# Editing an antibody against the GRK3 PH domain

The starting design is an antibody Fv modelled against the strands and loops of the PH domain of rat G protein-coupled receptor kinase 3 (GRK3).

Starting design: VH: QVQLVQSGAEVKKPGASVKVSCKASGYLSVLDKFEWVRQAPRQGLEWMGEIAYDKGTARLNQKFKDRVTMTRDTSTSTVYMELSSLRSEDTAVYYCARYSPLDPNDYWGQGTLVTVSS VL: DIVMTQTPLSLSVTPGQPASISCRSSQSLDSGYGPDELYWYLHKPGQPPQLLIYEASNRFSGVPDRFSGSGSGTDFTLKISRVEAEDVGVYYCMQSLEDPHTFGGGTKVEIK

Target: DCIMHGYMLKLGNPFLTQWQRRYFYLFPNRLEWRGEGESRQNLLTMEQIMSVEETQIKDRKCILLRVKGGKQFVLQCESDPEFAQWLKELTCTFN

This is the structural model for those sequences.
Amino acid sequence: DCIMHGYMLKLGNPFLTQWQRRYFYLFPNRLEWRGEGESRQNLLTMEQIMSVEETQIKDRKCILLRVKGGKQFVLQCESDPEFAQWLKELTCTFN
Amino acid sequence: QVQLVQSGAEVKKPGASVKVSCKASGYLSVLDKFEWVRQAPRQGLEWMGEIAYDKGTARLNQKFKDRVTMTRDTSTSTVYMELSSLRSEDTAVYYCARYSPLDPNDYWGQGTLVTVSS
Amino acid sequence: DIVMTQTPLSLSVTPGQPASISCRSSQSLDSGYGPDELYWYLHKPGQPPQLLIYEASNRFSGVPDRFSGSGSGTDFTLKISRVEAEDVGVYYCMQSLEDPHTFGGGTKVEIK
Repeated sequence: DCIMHGYMLKLGNPFLTQWQRRYFYLFPNRLEWRGEGESRQNLLTMEQIMSVEETQIKDRKCILLRVKGGKQFVLQCESDPEFAQWLKELTCTFN
Repeated sequence: QVQLVQSGAEVKKPGASVKVSCKASGYLSVLDKFEWVRQAPRQGLEWMGEIAYDKGTARLNQKFKDRVTMTRDTSTSTVYMELSSLRSEDTAVYYCARYSPLDPNDYWGQGTLVTVSS
Repeated sequence: DIVMTQTPLSLSVTPGQPASISCRSSQSLDSGYGPDELYWYLHKPGQPPQLLIYEASNRFSGVPDRFSGSGSGTDFTLKISRVEAEDVGVYYCMQSLEDPHTFGGGTKVEIK
């Protein structure tokens, strides 16, 4: 059932700007990842996602996930091919 | 460094509309959002809604139904909240606040007193 | 709408003594993707609200370390280890998990 998986950088704590490398798994109904050194999975359901957008922060292309309640997740891929693939798969899956 | 300056106090009659402005100085990013919160006399805080600065899309508290509109003007770095069909219970201080995941500060406007009286 | 219930409604505290404020939500604030979406604000008359605690337990920059937040799910607590005169005001919890964002009814903290 896993559509895609791999490393991405996730923008961390909303009041401390730090990029965190996380391993993501995309399933038909959810996106999962685990914090470094943590045993539990974090889970963002497709129902929680309001939009998947391309944006640019400084000189880096990023994927912006807008979530119910106003939360934003900002993801940066390690290469342009990975960016294109993640953007495509996330956009298709969230719809 | 962002500062938020709101428009001045207003006195309105029931049934009128009010449009409060919130002008931001400094740099605003695509991730920036502005929230509106009000406080009626001797009451608690109440969330009115939020506007995403980049796209101008708003998420509104349905308590206000169609009476509230939030907009922005990127050329002047200003966001607006308009409340129509005013009632006496809309008398309150209205605050704007800025949120940005790229700026670790909690920015609030100074507040705008709107008084609705007949 | 998620209802946020604060207790007590008011506190009168001798300076230097601890204070504790409870906030209970009508449903879990566990987001599934991270910390609970629970915030604490202090509102002093004539000033805008100021953020104290974000995501249940993280102290906002510049907030004295005598403030701490704890709890999860539906039960949250703000503690002030040693209340000072500048801490006077009305404290609000707020949830941002769902629209509309909602505040608790407030807890007024006074000296004495």

HC and LC mark the binder's heavy and light chains, and numbering runs sequentially along each chain. LC Y33 nestles among target W33, L44, Q48, V67, K71 and F73, while HC L31 rests on target L64 and V74. Both chains surround the target loop bearing P14 and F15, and both hydrogen-bond to the backbone of its G69–G70 loop.

Every structure and outcome here is computed, with no experimental confirmation.

## 1. LC position 101

What happens with H to Y at position 101, in CDR-L3?

Prediction: Affinity is far lower, and the starting design remains the current lead. The histidine hydrogen-bonds to the backbone of target G69. The bulkier tyrosine may fit poorly there, but this variant cannot be placed reliably, so its contacts are unknown.

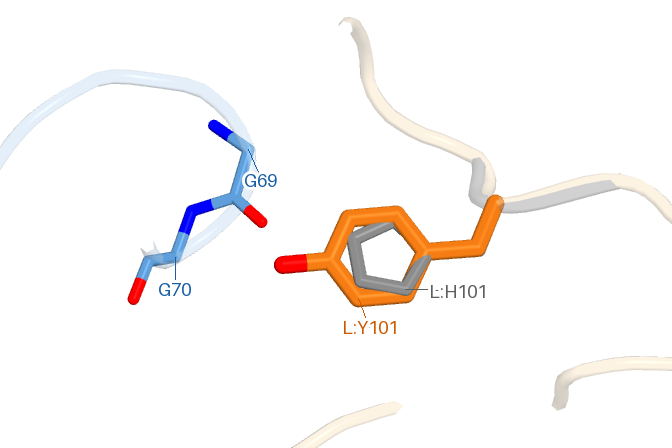
LC H to Y at position 101, overlaid on the earlier pose, with the old side chain gray, the new one orange, and target G69 and G70 blue. Only one of the repeated predictions is pictured each time, with dashes for its possible hydrogen bonds; the text goes by what most predictions agree on, which may be fewer bonds.

## 2. HC position 101

How does CDR-H3 respond to P to L at position 101?

Prediction: Affinity is higher, and the edit is kept. Proline's backbone hydrogen bond to target T17 gives way to leucine packing against target L11 and P14, and HC D54 gains a salt bridge with target R66. The longer side chain probably reaches nonpolar surface that proline cannot.

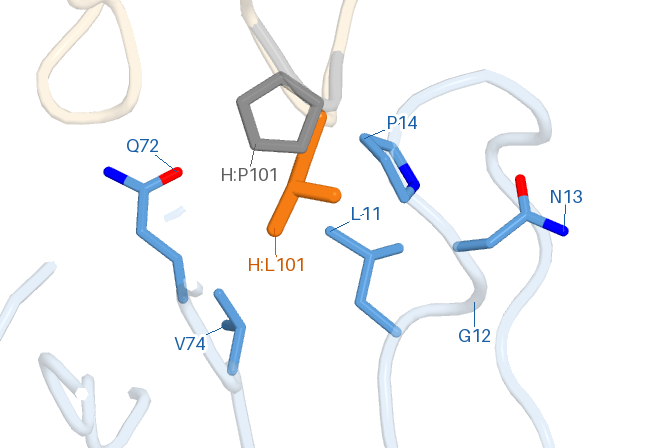
HC P to L at position 101, with target L11, P14, Q72 and V74.

## 3. LC position 31

What about S to P at position 31, in CDR-L1?

Prediction: This variant has higher affinity and becomes the current lead. Both residues make a backbone hydrogen bond to target Q48, so contacts do not explain the gain. Proline may steady the loop carrying LC Y33.

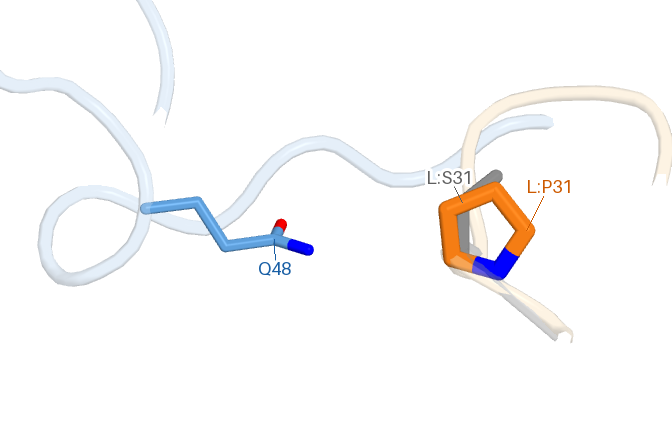
LC S to P at position 31, with target Q48.

## 4. LC position 60

Does ring size matter in F to W at position 60, in CDR-L2?

Prediction: Affinity is about the same, so phenylalanine stays. Either ring lies against target F15. LC S61 gains contact with that residue while HC Y99 and LC L51 lose it, and HC L102 leaves target I57. Tryptophan seems to rearrange the packing without improving it.

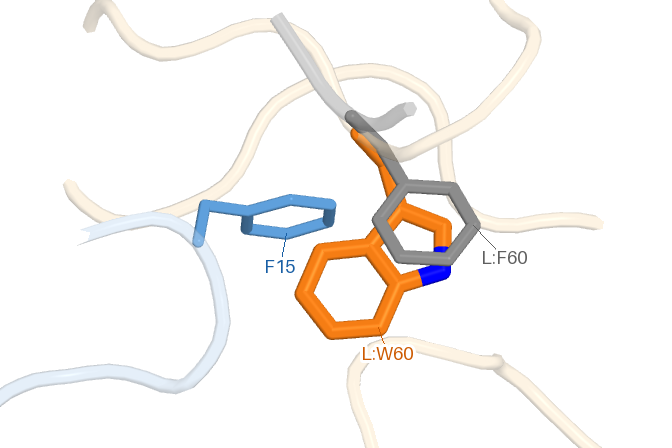
LC F to W at position 60, with target F15.

## 5. LC position 32

What does adding a side chain do in G to H at position 32?

Prediction: Little changes in affinity, and glycine is retained. The backbone hydrogen bond between this CDR-L1 position and target L43 survives. Neighbouring LC P31 and Y33 lose their contacts with target Q48, perhaps offset by new HC packing against target R66 and G69.

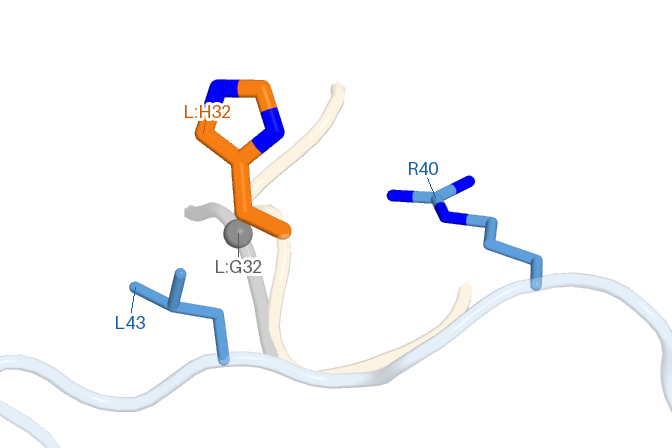
LC G to H at position 32, with target R40 and L43.

## 6. LC position 60

How does a smaller, more polar ring fare in F to H at position 60?

Prediction: Affinity holds roughly level, leaving the current lead in place. Histidine still meets target F15, though HC L102 loses contact with target I57. Together with step 4, this suggests that several flat rings can serve here.

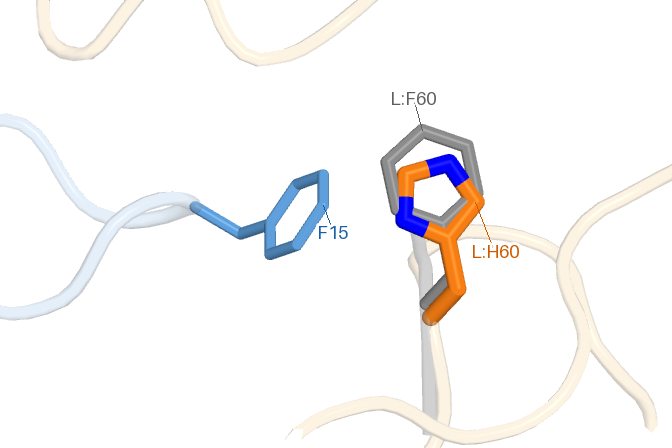
LC F to H at position 60, with target F15.

## 7. LC position 101

What does H to Y at position 101 do now that the current lead carries the edits from steps 2 and 3?

Prediction: Affinity is lower, so histidine stays. Tyrosine keeps the hydrogen bond to target G69 and adds one to target K71. However, CDR-L1 loses backbone bonds to target Q48 and L43, and HC Y99 leaves target F15. A local gain may come at the expense of the wider fit.

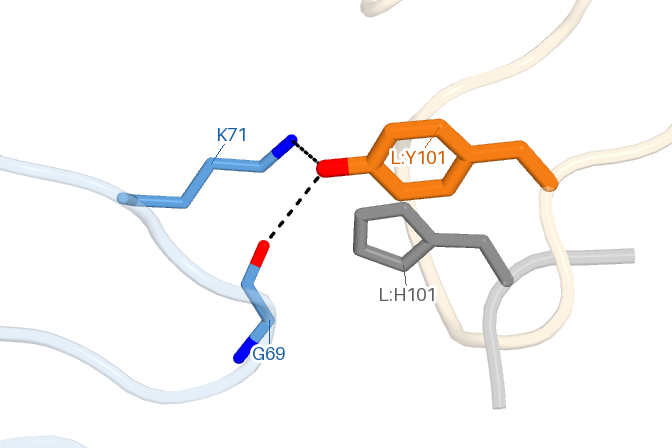
LC H to Y at position 101, with target G69 and K71.

## 8. LC position 33

What follows from Y to Q at position 33, in CDR-L1?

Prediction: Far lower affinity results, and the edit is dropped. Glutamine still touches target W33 and F73 but loses tyrosine's packing with target L44, Q48, V67 and K71, along with the backbone bond to target L43. The salt bridge from LC E55 to target K71 also goes. A flexible amide apparently cannot fill this largely hydrophobic pocket as a ring does.

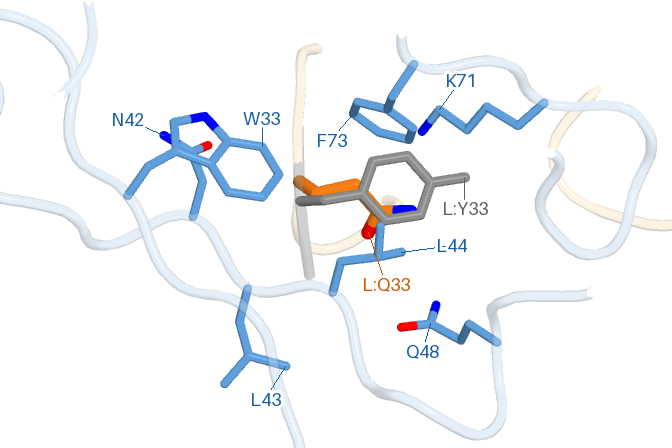
LC Y to Q at position 33, with target W33, L44, K71 and F73.

## 9. HC position 104

Where does P to L at position 104, in CDR-H3, take the design?

Prediction: Affinity is lower, and proline remains. Leucine keeps proline's contact with target F15 and also reaches target P14, but HC Y99 and LC L51 both lose target F15. It may crowd its neighbours or loosen a loop that proline shapes.

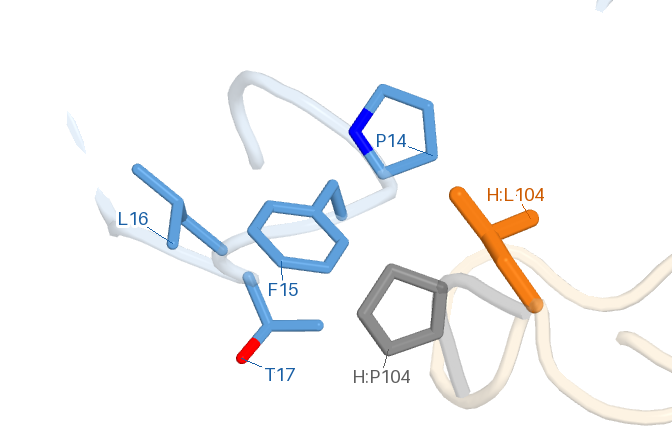
HC P to L at position 104, with target P14 through T17.

## 10. LC position 99

What comes of removing a charge with D to A at position 99, in CDR-L3?

Prediction: The variant's affinity is far lower, so aspartate stays. Both residues only graze target G69, and direct contacts do not explain so large a loss. HC Y99 does lose its contact with target F15, and the aspartate might help organise the binder's own loops.

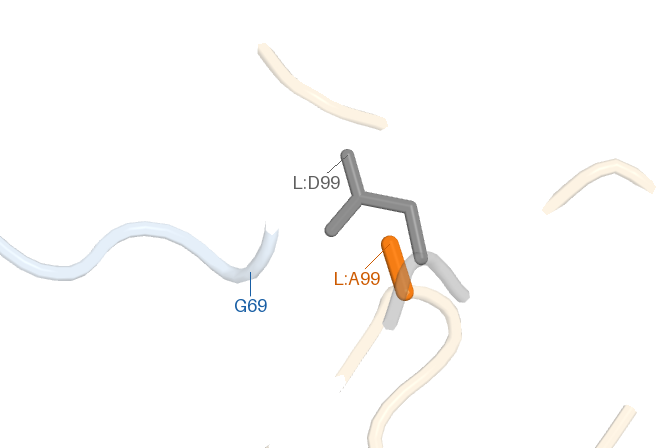
LC D to A at position 99, with target G69.

## 11. HC position 59

How does R to N at position 59, in CDR-H2, compare?

Prediction: It gives lower affinity and is set aside. Arginine hydrogen-bonds to the backbone of target G69, whereas asparagine makes no lasting contact with the target. Asparagine can donate hydrogen bonds too, but is probably too short to reach.

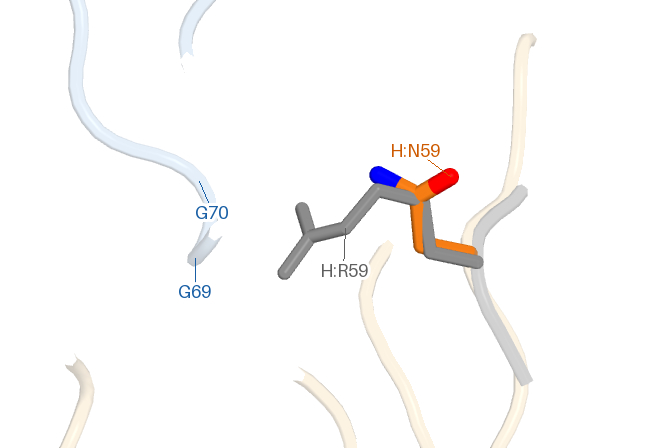
HC R to N at position 59, with target G69 and G70.

## 12. LC position 33

What does a compact amide do in Y to N at position 33?

Prediction: Affinity is lower, and tyrosine keeps its place. Asparagine touches target W33 and F73 and hydrogen-bonds to target K71, but gives up the ring's other packing. The new bond may explain why the loss is milder than with glutamine.

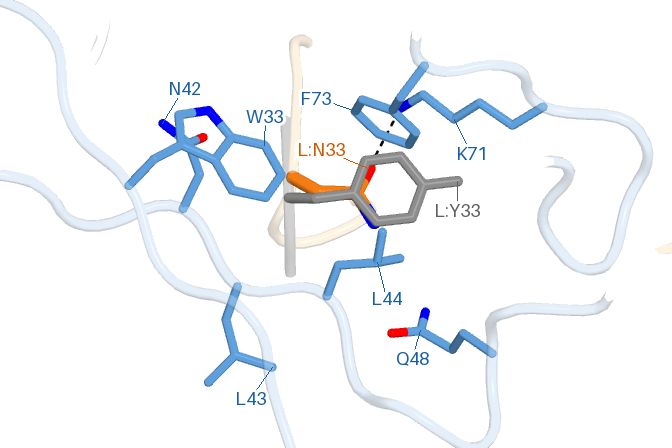
LC Y to N at position 33, with target W33, L44, K71 and F73.

## 13. HC position 55

And K to H at position 55, in CDR-H2?

Prediction: With lower affinity, this edit is not kept. Lysine packs against target E53 and forms a salt bridge with it, while histidine only brushes it. Being shorter and mostly uncharged at neutral pH, histidine is likely a poor partner for the carboxylate.

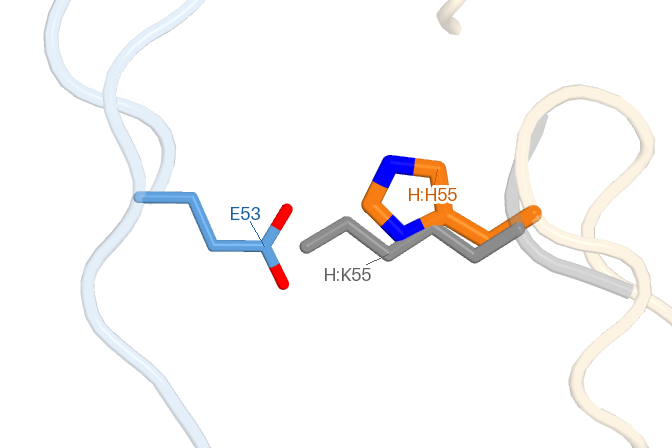
HC K to H at position 55, with target E53.

## 14. HC position 106

What is the effect of D to Y at position 106, in CDR-H3?

Prediction: Higher affinity makes this variant the current lead. Aspartate has no persistent target contact, whereas tyrosine packs against target F15. HC P104 gives up its own contact with that residue, and HC L101 gains one with target G12. An aromatic ring plausibly suits this nonpolar patch better than a charge does.

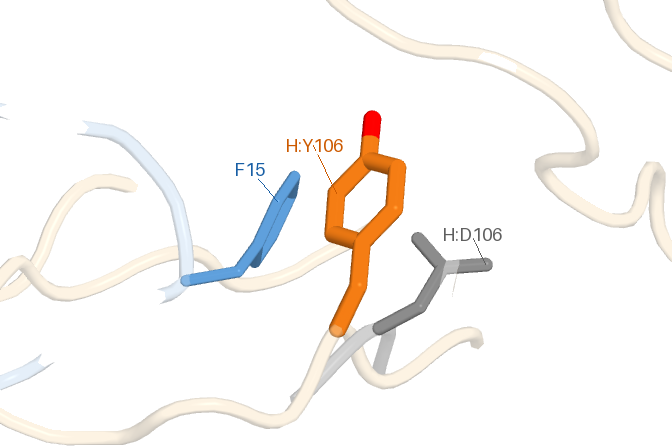
HC D to Y at position 106, with target F15.

## 15. HC position 33

Does the kind of positive group matter in K to R at position 33, in CDR-H1?

Prediction: Affinity is essentially unchanged, so lysine stays. Both residues hydrogen-bond to the backbone of target G70 and lie against target Q72. Arginine adds a hydrogen bond to the latter, which may merely replace one made with water.

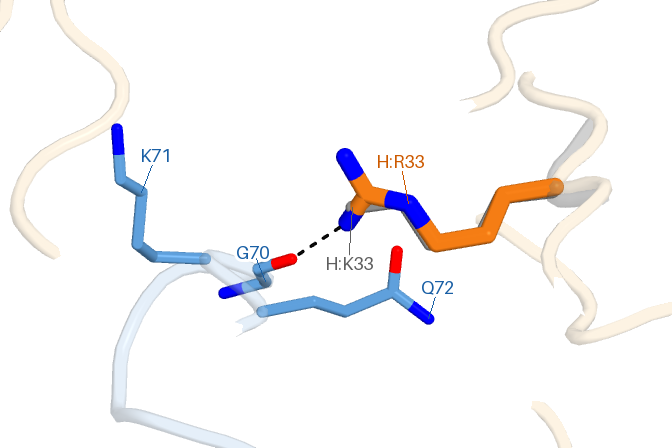
HC K to R at position 33, with target G70, K71 and Q72.

## What this target wants

The best design combines HC P to L at position 101, LC S to P at position 31 and HC D to Y at position 106. Its predicted affinity is far higher than the starting design's, and its interface is modelled with confidence.

Final design: VH: QVQLVQSGAEVKKPGASVKVSCKASGYLSVLDKFEWVRQAPRQGLEWMGEIAYDKGTARLNQKFKDRVTMTRDTSTSTVYMELSSLRSEDTAVYYCARYSLLDPNYYWGQGTLVTVSS VL: DIVMTQTPLSLSVTPGQPASISCRSSQSLDPGYGPDELYWYLHKPGQPPQLLIYEASNRFSGVPDRFSGSGSGTDFTLKISRVEAEDVGVYYCMQSLEDPHTFGGGTKVEIK

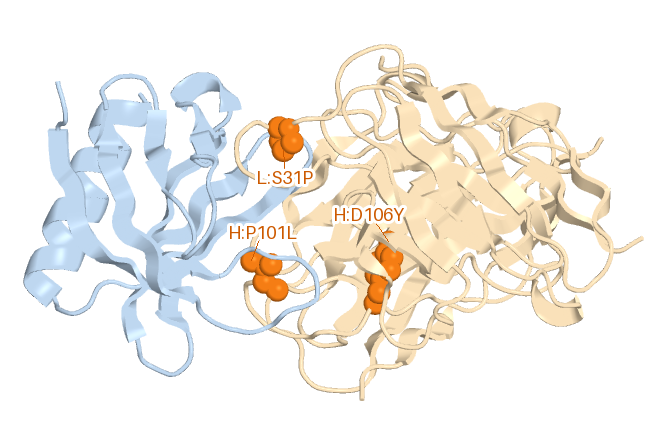
The whole final complex, with the target pale blue, the binder pale orange and side chains that differ from the start as orange spheres.

The predictions favor hydrophobic and aromatic packing: LC Y33 in the pocket around target W33 and F73, HC L101 against target L11, and HC Y106 against target F15. They also favor proline at LC 31 and HC 104, possibly for loop shape.

Among polar positions, they prefer long, positive side chains at HC K55, facing target E53, and HC R59, reaching the backbone of target G69. LC H101 is preferred beside that same glycine, as is LC D99 despite its slight contact. There is latitude at LC 60 (F, W or H), LC 32 (G or H) and HC 33 (K or R).

The predictions argue against amides at LC 33, tyrosine at LC 101, alanine at LC 99, leucine at HC 104, and shorter, neutral residues at HC 55 and 59. An added contact is not enough to raise predicted affinity, especially when neighbouring residues lose theirs.